# Mutational analysis of a nanobody designed against a Gordonia IPT/TIG protein

The target was an IPT/TIG domain-containing protein from Gordonia, possibly a single domain of it, with the sequence: MHTSFTPARRAATAVLATGIALGGLVAVDSAADAAPRPTVSVSKTSNLNPNGEWLTVSGKGFSGKNFGIYVGLAQDNKYGPTKQNSFGETKWLKPNEIRGGKFTTRIKVKAVSGKINCKVNRCSIRTLSAHGVPDRTQDTKTPVSFRAF

The starting binder was a nanobody (VHH) of 124 residues: QVKLEESGGGLVQAGGSLRLSCAASERLFGDYAMAWFRQAPGAEREFVAVILWSGGSTYYADSVKGRFTISRDNAKVTVYLQMNNLKREDTAVYFCAVDRVPTRGESGAPEMYWGQGTQVTVSS

Modelled complex:
């Protein structure tokens, strides 16, 4: 039996109880598999070629619901799920491309594309529900940076 | 640049119905969706409904499910919003949007375009 305010849960590490004990137990745990948060792995996140770099983006824990997700490069200070021109290179992954909560895809990113400029602004690889669907549970952010031209 | 023109807004009594239309100024190619959003005075713009060009799949905000129906006419490049059993809380400016993402093999950024909006006012 444990207090509910354990900062250790915020460390995204696991156990410690936030939670709980005995005989039957609580699922608490942040124990790992109780956290259905999607996660993303990007093949390279720094020193990217500003004239173009192919990235492999892999995800786990995605829902595959609604219309799937966008995966794309976004400028952090412009980002919004419905903001015009907040994205550069972007790919739409449809629900049937997210199998068992997983996907792997490739996207070629450039430091300047669309109306974003990652030479002088912070940018990230983002996932979010496609087409303005307001499900925010699929949102992820992976910061990236480009080398100088 | 695609222009979107909404029509069909107006004043209606609670329990009544309206049908909104939104026509695009030109044919749209590639994968895209057309959507309705709304903004009440003093509030942020909120999602209402969306329909995919291909296949016609739809999604609705919980607040309008069962009352609103989004549909399309591909030949006219037009999306509709049939609004039934209107409530005072539905009073807002309704915006049409196109969310267009380059298809496989194309490069570039996704594009999202907004109409100017049409007022819907539901009186008691």
């Amino acid at each position: 039996m444990h207090t509910s305010f354990t900062p250790a849960r915020r460390a995204a590490t696991a156990v410690l109880a936030t939670g709980i004990a005995l005989g039957g137990l609580v699922a608490v745990d942040s124990a790992a598999d109780a956290a259905p948060r999607p996660t993303v792995s990007v093949s390279k996140t720094s020193n990217l070629n500003p004239n173009g770099e192919w990235l492999t983006v892999s995800g786990k824990g995605f829902s595959g619901k609604n219309f799937g997700i966008y995966v794309g490069l976004a400028q952090d200070n412009k980002y919004g799920p419905t903001k015009q021109n907040s994205f550069g290179e972007t790919k739409w992954l449809k629900p049937n491309e997210i199998r068992g909560g997983k996907f792997t895809t490739r996207i070629k990113v450039k430091a300047v594309s669309g109306k974003i400029n990652c030479k002088v602004n912070r940018c990230s690889i983002r996932t979010l529900s496609a087409h303005g669907v307001p499900d925010r549970t699929q949102d992820t952010k992976t910061p990236v940076s480009f080398r100088a031209f | 640049q695609v222009k979107l023109e909404e029509s069909g807004g107006g004043l209606v009594q609670a329990g009544g119905s309206l049908r909104l239309s939104c026509a695009a100024s030109e044919r749209l190619f590639g994968d895209y969706a057309m959507a309705w959003f709304r903004q009440a005075p003093g509030a942020e713009r909120e999602f209402v409904a969306v329909i995919l060009w291909s296949g016609g799949s739809t999604y609705y905000a919980d607040s309008v499910k069962g009352r609103f129906t989004i549909s399309r006419d591909n030949a006219k490049v037009t999306v509709y919003l049939q609004m039934n059993n209107l409530k005072r809380e539905d009073t807002a400016v309704y915006f049409c949007a196109v969310d267009r993402v380059p298809t496989r093999g194309e490069s570039g950024a996704p594009e999202m375009y907004w109409g100017q909006g049409t007022q819907v006012t539901v009186s008691s």

Residues are numbered sequentially along each chain, not by an antibody scheme. All structures were computer models, and every effect on binding was predicted by scoring them rather than measured.

The site combined a strand running from Gly88 to Trp92 with Tyr70, the helical residue Gln84, and loops bearing Phe67, Thr82, Lys94 and His131 to Pro134. The binder's CDR3 lay against the strand and reached Tyr70, Gln84 and His131, while its CDR2 gathered around Phe67. CDR1 met target Lys94 and His131, and the binder's framework contributed Phe37 and Phe47. Each step was compared with the reference, the best design up to that point.

## Step 1: P110I

The CDR3 mutation P110I was predicted to be tolerated, but offered no advantage and was not kept. Binder Pro110 had rested on target Phe87 and Thr90, and isoleucine preserved those contacts while also reaching Tyr70. The position thus appeared able to accept another nonpolar side chain.

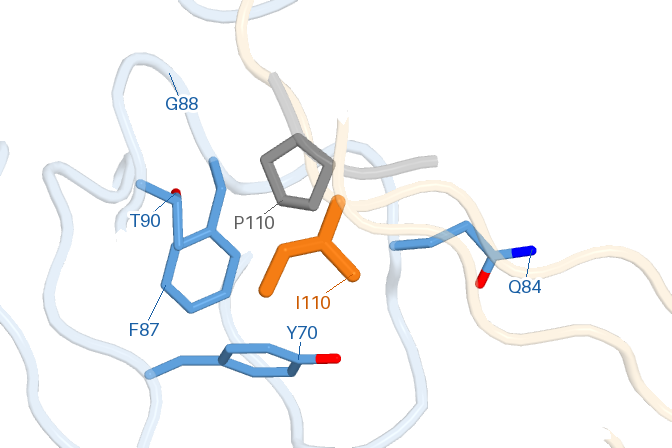
P110I is shown with the old side chain in gray, the new one in orange, and target Tyr70, Gln84, Phe87, Gly88 and Thr90 in blue. Only one of the repeated predictions is pictured each time, with dashes for its possible hydrogen bonds; the text goes by what most predictions agree on, which may be fewer bonds.

## Step 2: D31F/V50I

Predicted binding was greatly reduced by D31F/V50I. In CDR1, Asp31 had formed a salt bridge with target Lys94, whereas phenylalanine lay against Trp92. In CDR2, Ile50 kept valine's contact with target Phe67 and added His131. The binder shifted, separating its Ala33 from target His131 and its Phe47 from Gly132, and breaking the hydrogen bond from its Gly108 backbone to Glu89. The lost charge pair, the added bulk or both may have been responsible.

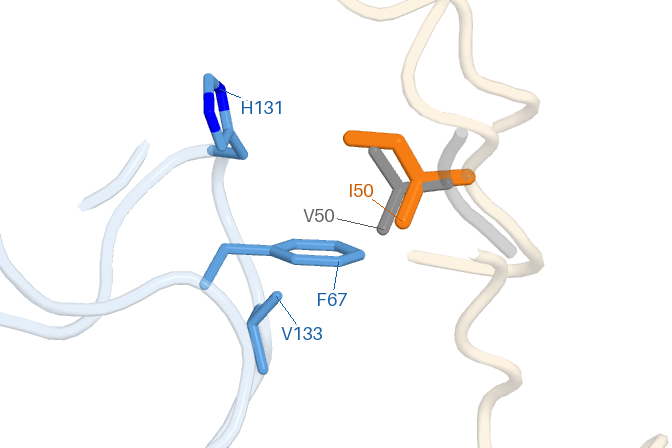
V50I is shown beside target Phe67, His131 and Val133.

## Step 3: L52I/G108V

The L52I/G108V variant was inferior by the score. Like the original CDR2 leucine, Ile52 touched target Phe67 and Trp92, and it also met His131. At CDR3 position 108, a backbone hydrogen bond to target Glu89 gave way to one with the Thr90 main chain, and binder Thr103 gained contact with target Lys94. These contacts did not explain the decline.

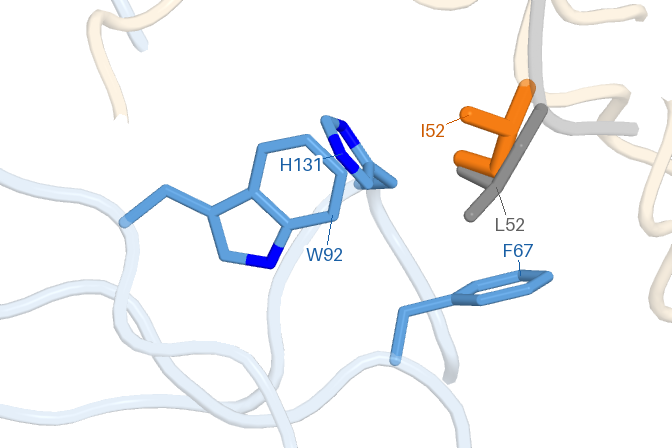
L52I is shown among target Phe67, Trp92 and His131.

## Step 4: V50H/T58I

Together, the CDR2 mutations V50H/T58I were predicted to be severely damaging. Binder Val50 had packed against target Phe67, which Thr58 only grazed. The mutant could not be placed reliably on the target, so its contacts were unknown. A larger, more polar histidine might have fitted poorly beside the phenyl ring, but its effect could not be separated from that of Ile58.

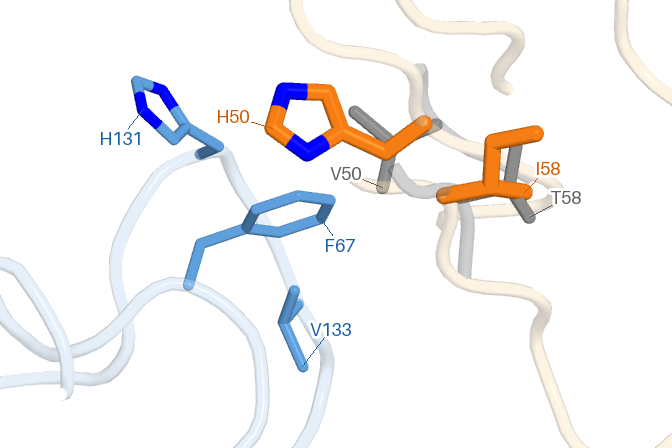
V50H/T58I is shown with target Phe67, His131 and Val133.

## Step 5: S57K

With S57K, predicted binding was essentially unchanged, and the reference stood. Lysine kept the contact that this CDR2 serine had made with target Phe67 and added a hydrogen bond to the Asn66 backbone. The cost of ordering a long, flexible side chain may have cancelled the benefit of that bond.

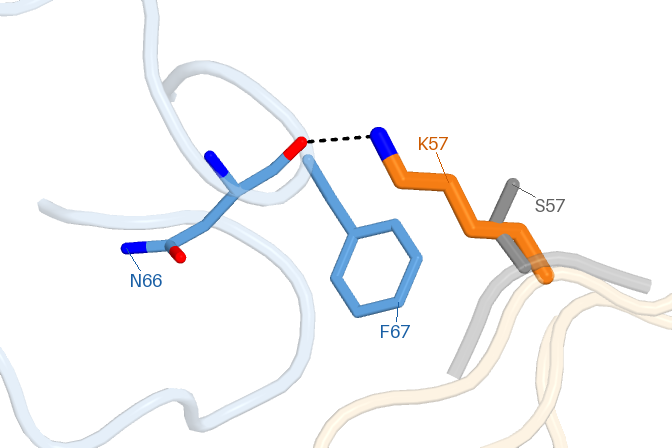
S57K is shown next to target Asn66 and Phe67.

## Step 6: A33G

A33G in CDR1 was predicted to be tolerated, without a gain, and was not carried forward. The alanine had leaned on target His131, which glycine scarcely reached. The methyl group therefore seemed to contribute little.

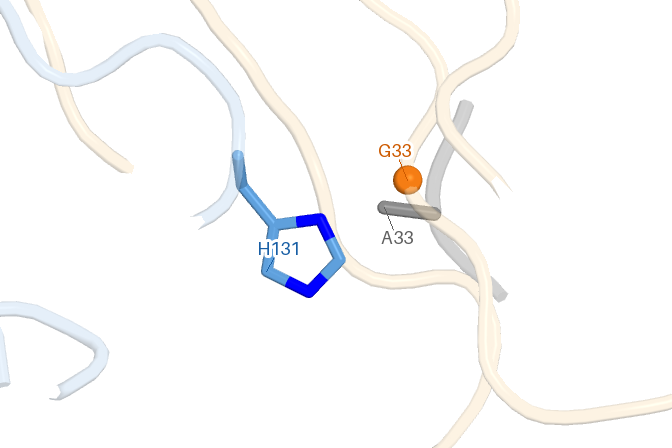
A33G is shown alongside target His131.

## Step 7: S107D/M112Q

Predicted binding was improved by S107D/M112Q, and this CDR3 variant became the reference. Binder Ser107 had only brushed target Glu89, but aspartate formed a salt bridge with Lys91. Gln112 retained methionine's packing against target Gln84 and added hydrogen bonds to the backbone of Thr82 and Gln84. Elsewhere, the binder's Glu106 backbone bonded to target Lys91, while its Asp99 lost hydrogen bonds to Tyr70 and His131.

Both mutations plausibly helped, one by pairing opposite charges and the other by offering an amide to accessible main-chain groups. This step alone could not divide the credit.

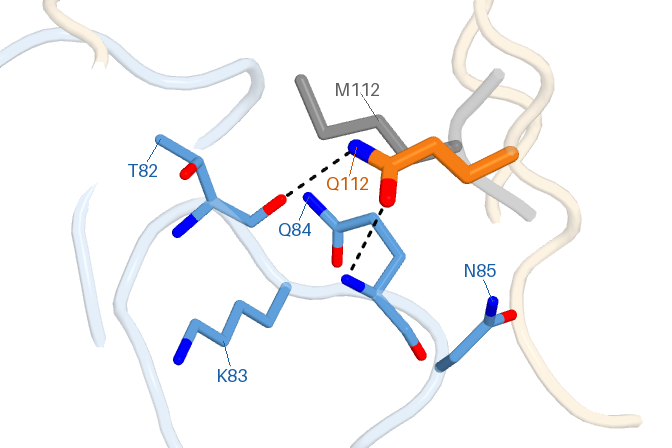
M112Q is shown with target Thr82, Lys83, Gln84 and Asn85.

## Step 8: P102G/A109G

By the score, P102G/A109G was far inferior to the new reference. Binder Pro102 had shared a main-chain hydrogen bond with target Trp92, whereas Gly102 made only a glancing contact with Thr90. Binder position 109 exchanged packing on target Gly88 for a main-chain bond to it. The binder regained its Asp99 hydrogen bonds, but lost the contacts of its Thr103, Glu106 and Gln112 with target Trp92, Lys91 and Thr82, respectively. The added glycines may have left CDR3 too flexible to hold its bound shape.

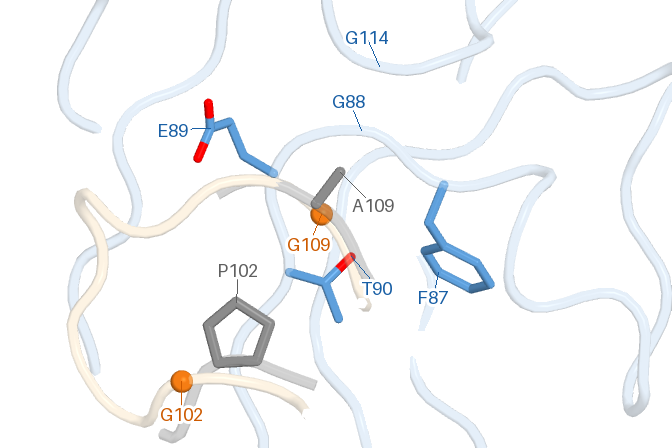
P102G/A109G is shown with target Phe87, Gly88, Glu89 and Thr90.

## Step 9: D99T

The CDR3 mutation D99T was predicted to be advantageous and joined S107D/M112Q in the reference. Binder Asp99 had by then been only marginally in contact with target Tyr70, Gln84 and His131. Threonine settled against Gln84, while binder Val101 gained contact with target Lys91 and binder Gln112 formed a further hydrogen bond to Gln84. A carboxylate without good partners is costly to remove from water, which may explain the preference for a small, neutral residue.

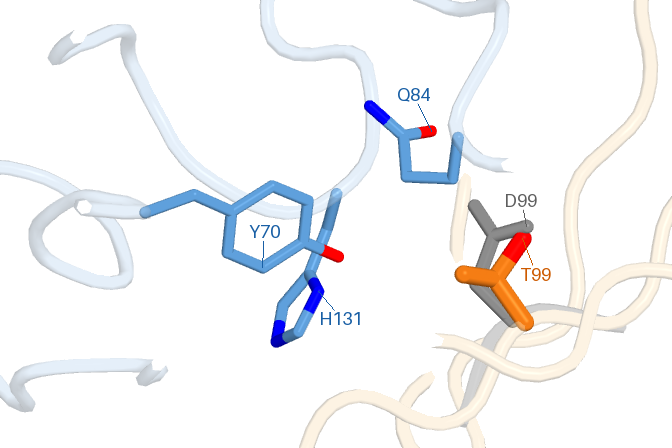
D99T is shown among target Tyr70, Gln84 and His131.

## Step 10: L52V/G108D

L52V/G108D reduced predicted binding. Binder Leu52 had spanned target Phe67, Trp92 and His131, but the shorter valine reached only Phe67. Asp108 kept glycine's main-chain bond with target Thr90, although the binder lost its Arg104 salt bridge to Glu97 and its Glu106 backbone bond to Lys91. Poorer coverage of the aromatic residues was one possible cause, and a side chain at binder position 108, also present in step 3, was another.

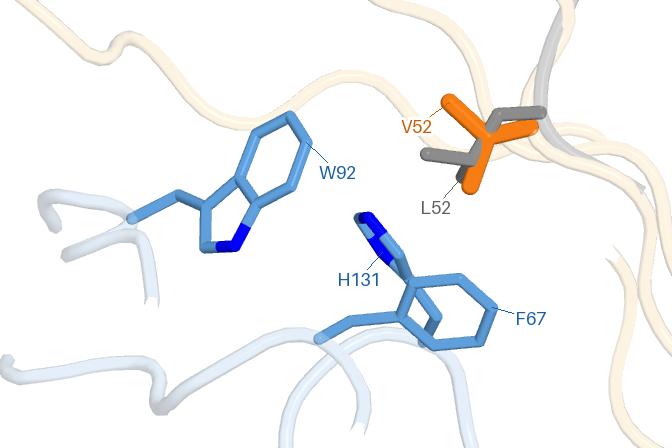
L52V is shown beside target Phe67, Trp92 and His131.

## Step 11: V101I

V101I was predicted to be damaging. In CDR3, Val101 had nestled among target Tyr70, Thr90, Lys91 and Trp92, whereas isoleucine touched only Trp92 and His131. Binder Pro102 and Thr103 lost their hold on target Trp92, as did Glu106 on Lys91. One extra methylene group apparently sufficed to disturb the fit of the loop along the strand.

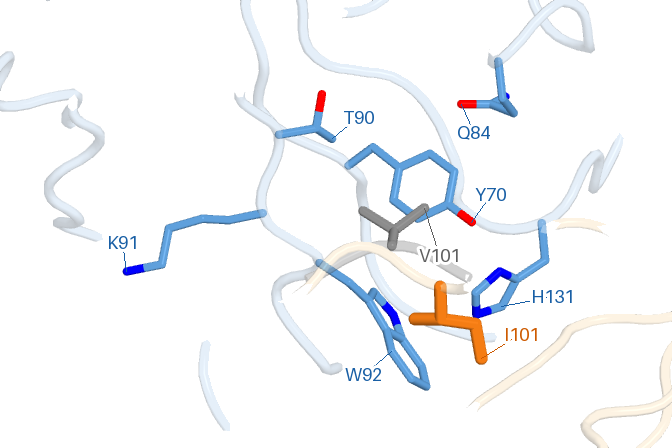
V101I is shown with target Tyr70, Thr90, Lys91, Trp92 and His131.

## Step 12: T58E/P110Q

Predicted binding was sharply reduced with T58E/P110Q. Binder position 58 stayed at the fringe of target Phe67. Pro110 had packed against target Gln84, Phe87 and Thr90, but glutamine merely skimmed that region. Binder Thr99, Val101 and Thr103 also lost contact with target Gln84, Thr90 and Trp92, respectively. Given the earlier tolerance of isoleucine, position 110 probably needed nonpolar character, although a penalty from Glu58 could not be excluded.

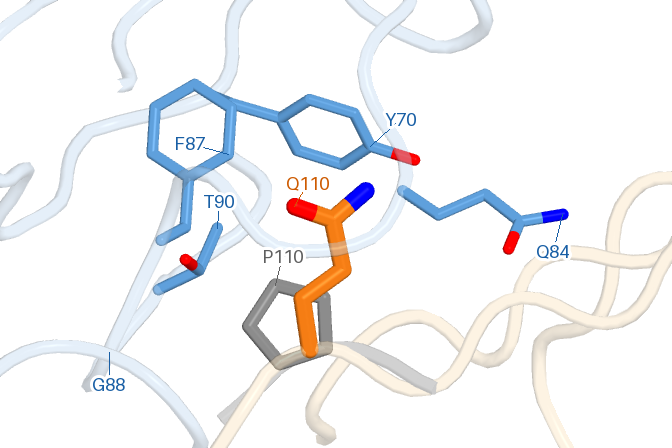
P110Q is shown near target Tyr70, Gln84, Phe87, Gly88 and Thr90.

## Step 13: Q112I

The Q112I variant was markedly inferior by the score. Isoleucine still lay against target Gln84, but could not reproduce glutamine's hydrogen bonds to that residue or to the Thr82 backbone. Binder Leu52, Thr99 and Arg104 also lost their respective contacts with target His131, Gln84 and Glu97. This single mutation supported the inference that position 112 contributed through hydrogen bonding, which packing alone could not replace.

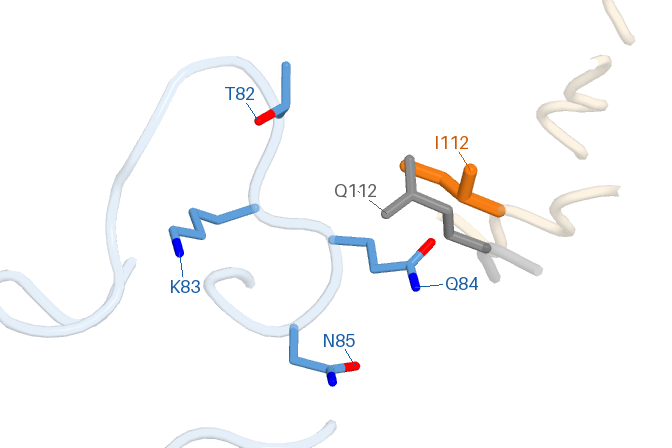
Q112I is shown beside target Thr82, Lys83, Gln84 and Asn85.

## Step 14: V101L

V101L was predicted to be strongly damaging. Leucine retained target Tyr70 and Trp92 and reached His131, but gave up Thr90 and Lys91. As with isoleucine, binder Pro102, Thr103 and Glu106 lost their interactions with the target strand. Both larger residues were hydrophobic like valine, which suggested that size was the limiting property.

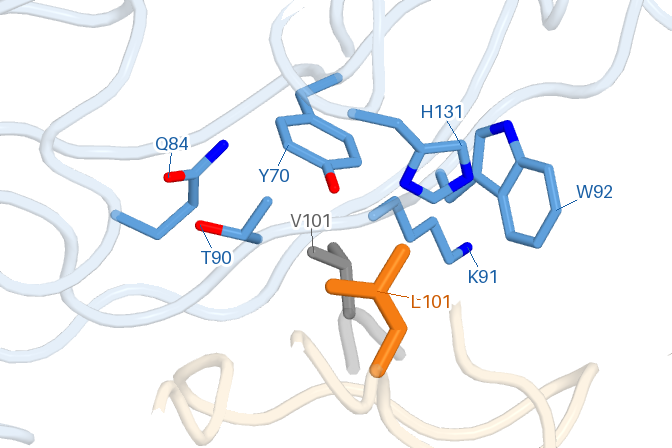
V101L is shown among target Tyr70, Thr90, Lys91, Trp92 and His131.

## Step 15: E106R/D107T

Introducing E106R/D107T into CDR3 reduced predicted binding. Binder position 106 lost its backbone bond to target Lys91. Binder Thr107 bonded to target Glu89 and touched the target's Lys91 and Ile107, but could not maintain aspartate's salt bridge. Meanwhile, binder Arg104 left target Glu97 and approached the like-charged Lys94. The more positive loop seemed poorly matched to these lysines, though neither mutation was tested alone.

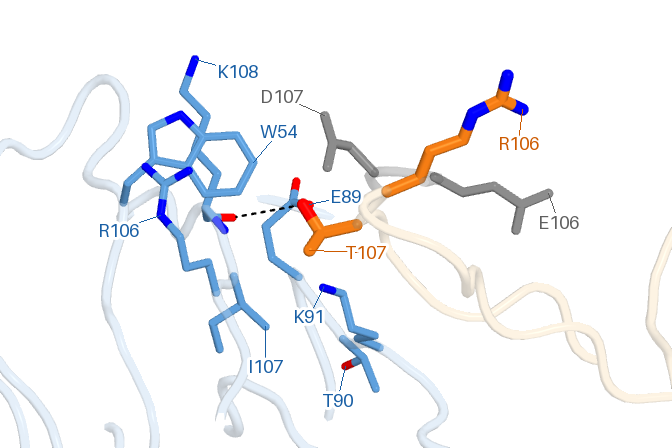
E106R/D107T is shown with target Trp54, Glu89, Thr90 and Lys91 and the target's own Arg106, Ile107 and Lys108.

## Step 16: P102I

With P102I, the design was far inferior by the score. The main-chain bond to target Trp92 survived, and binder Asp107 gained contact with target Glu89, but the bonds from binder Glu106 to Lys91 and from binder Gln112 to Thr82 disappeared. The same bonds had been lost with P102G/A109G, suggesting that the proline ring served to constrain the shape of CDR3.

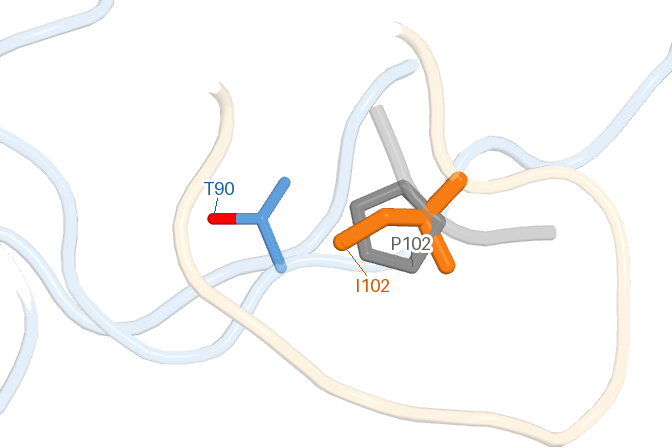
P102I is shown next to target Thr90.

## The final design: D99T/S107D/M112Q

The best design was the reference established in step 9, which carried D99T/S107D/M112Q and was far superior to the start by the score. Its sequence was: QVKLEESGGGLVQAGGSLRLSCAASERLFGDYAMAWFRQAPGAEREFVAVILWSGGSTYYADSVKGRFTISRDNAKVTVYLQMNNLKREDTAVYFCAVTRVPTRGEDGAPEQYWGQGTQVTVSS

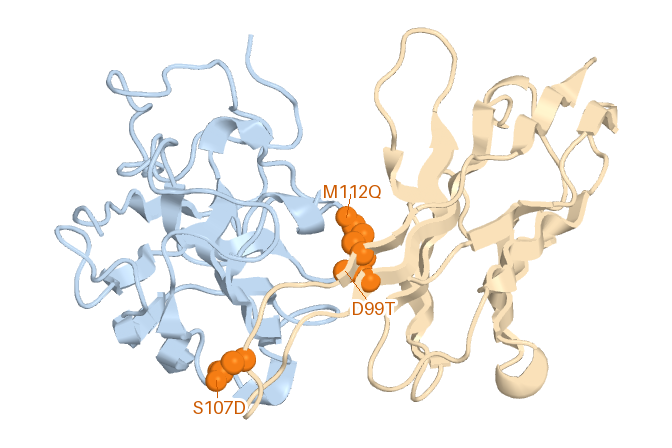
The whole final complex is shown with the target in pale blue, the binder in pale orange and the D99T/S107D/M112Q side chains as orange spheres.

In this confidently modelled interface, the predictions favored a CDR3 held along the target strand by main-chain bonds from binder Pro102 to Trp92 and from binder Gly108 to Thr90. The preferred binder side chains were a small, neutral threonine at 99, a compact valine at 101, proline at 102 and a nonpolar residue at 110. They were complemented by a hydrogen-bonding glutamine at 112, facing target Thr82 and Gln84, and probably by an acid at 107, facing target Lys91.

On the less direct evidence of paired mutations, the predictions also favored keeping binder Asp31 opposite target Lys94, binder Val50 and Leu52 on the aromatic surface around Phe67, and glycine at 108. Binder positions 33 and 57 each tolerated the substitution tried. The changes to avoid, according to the predictions, were enlarging position 101, replacing Pro102, removing the amide at 112, and probably making CDR3 more flexible or more positive near the target's lysines.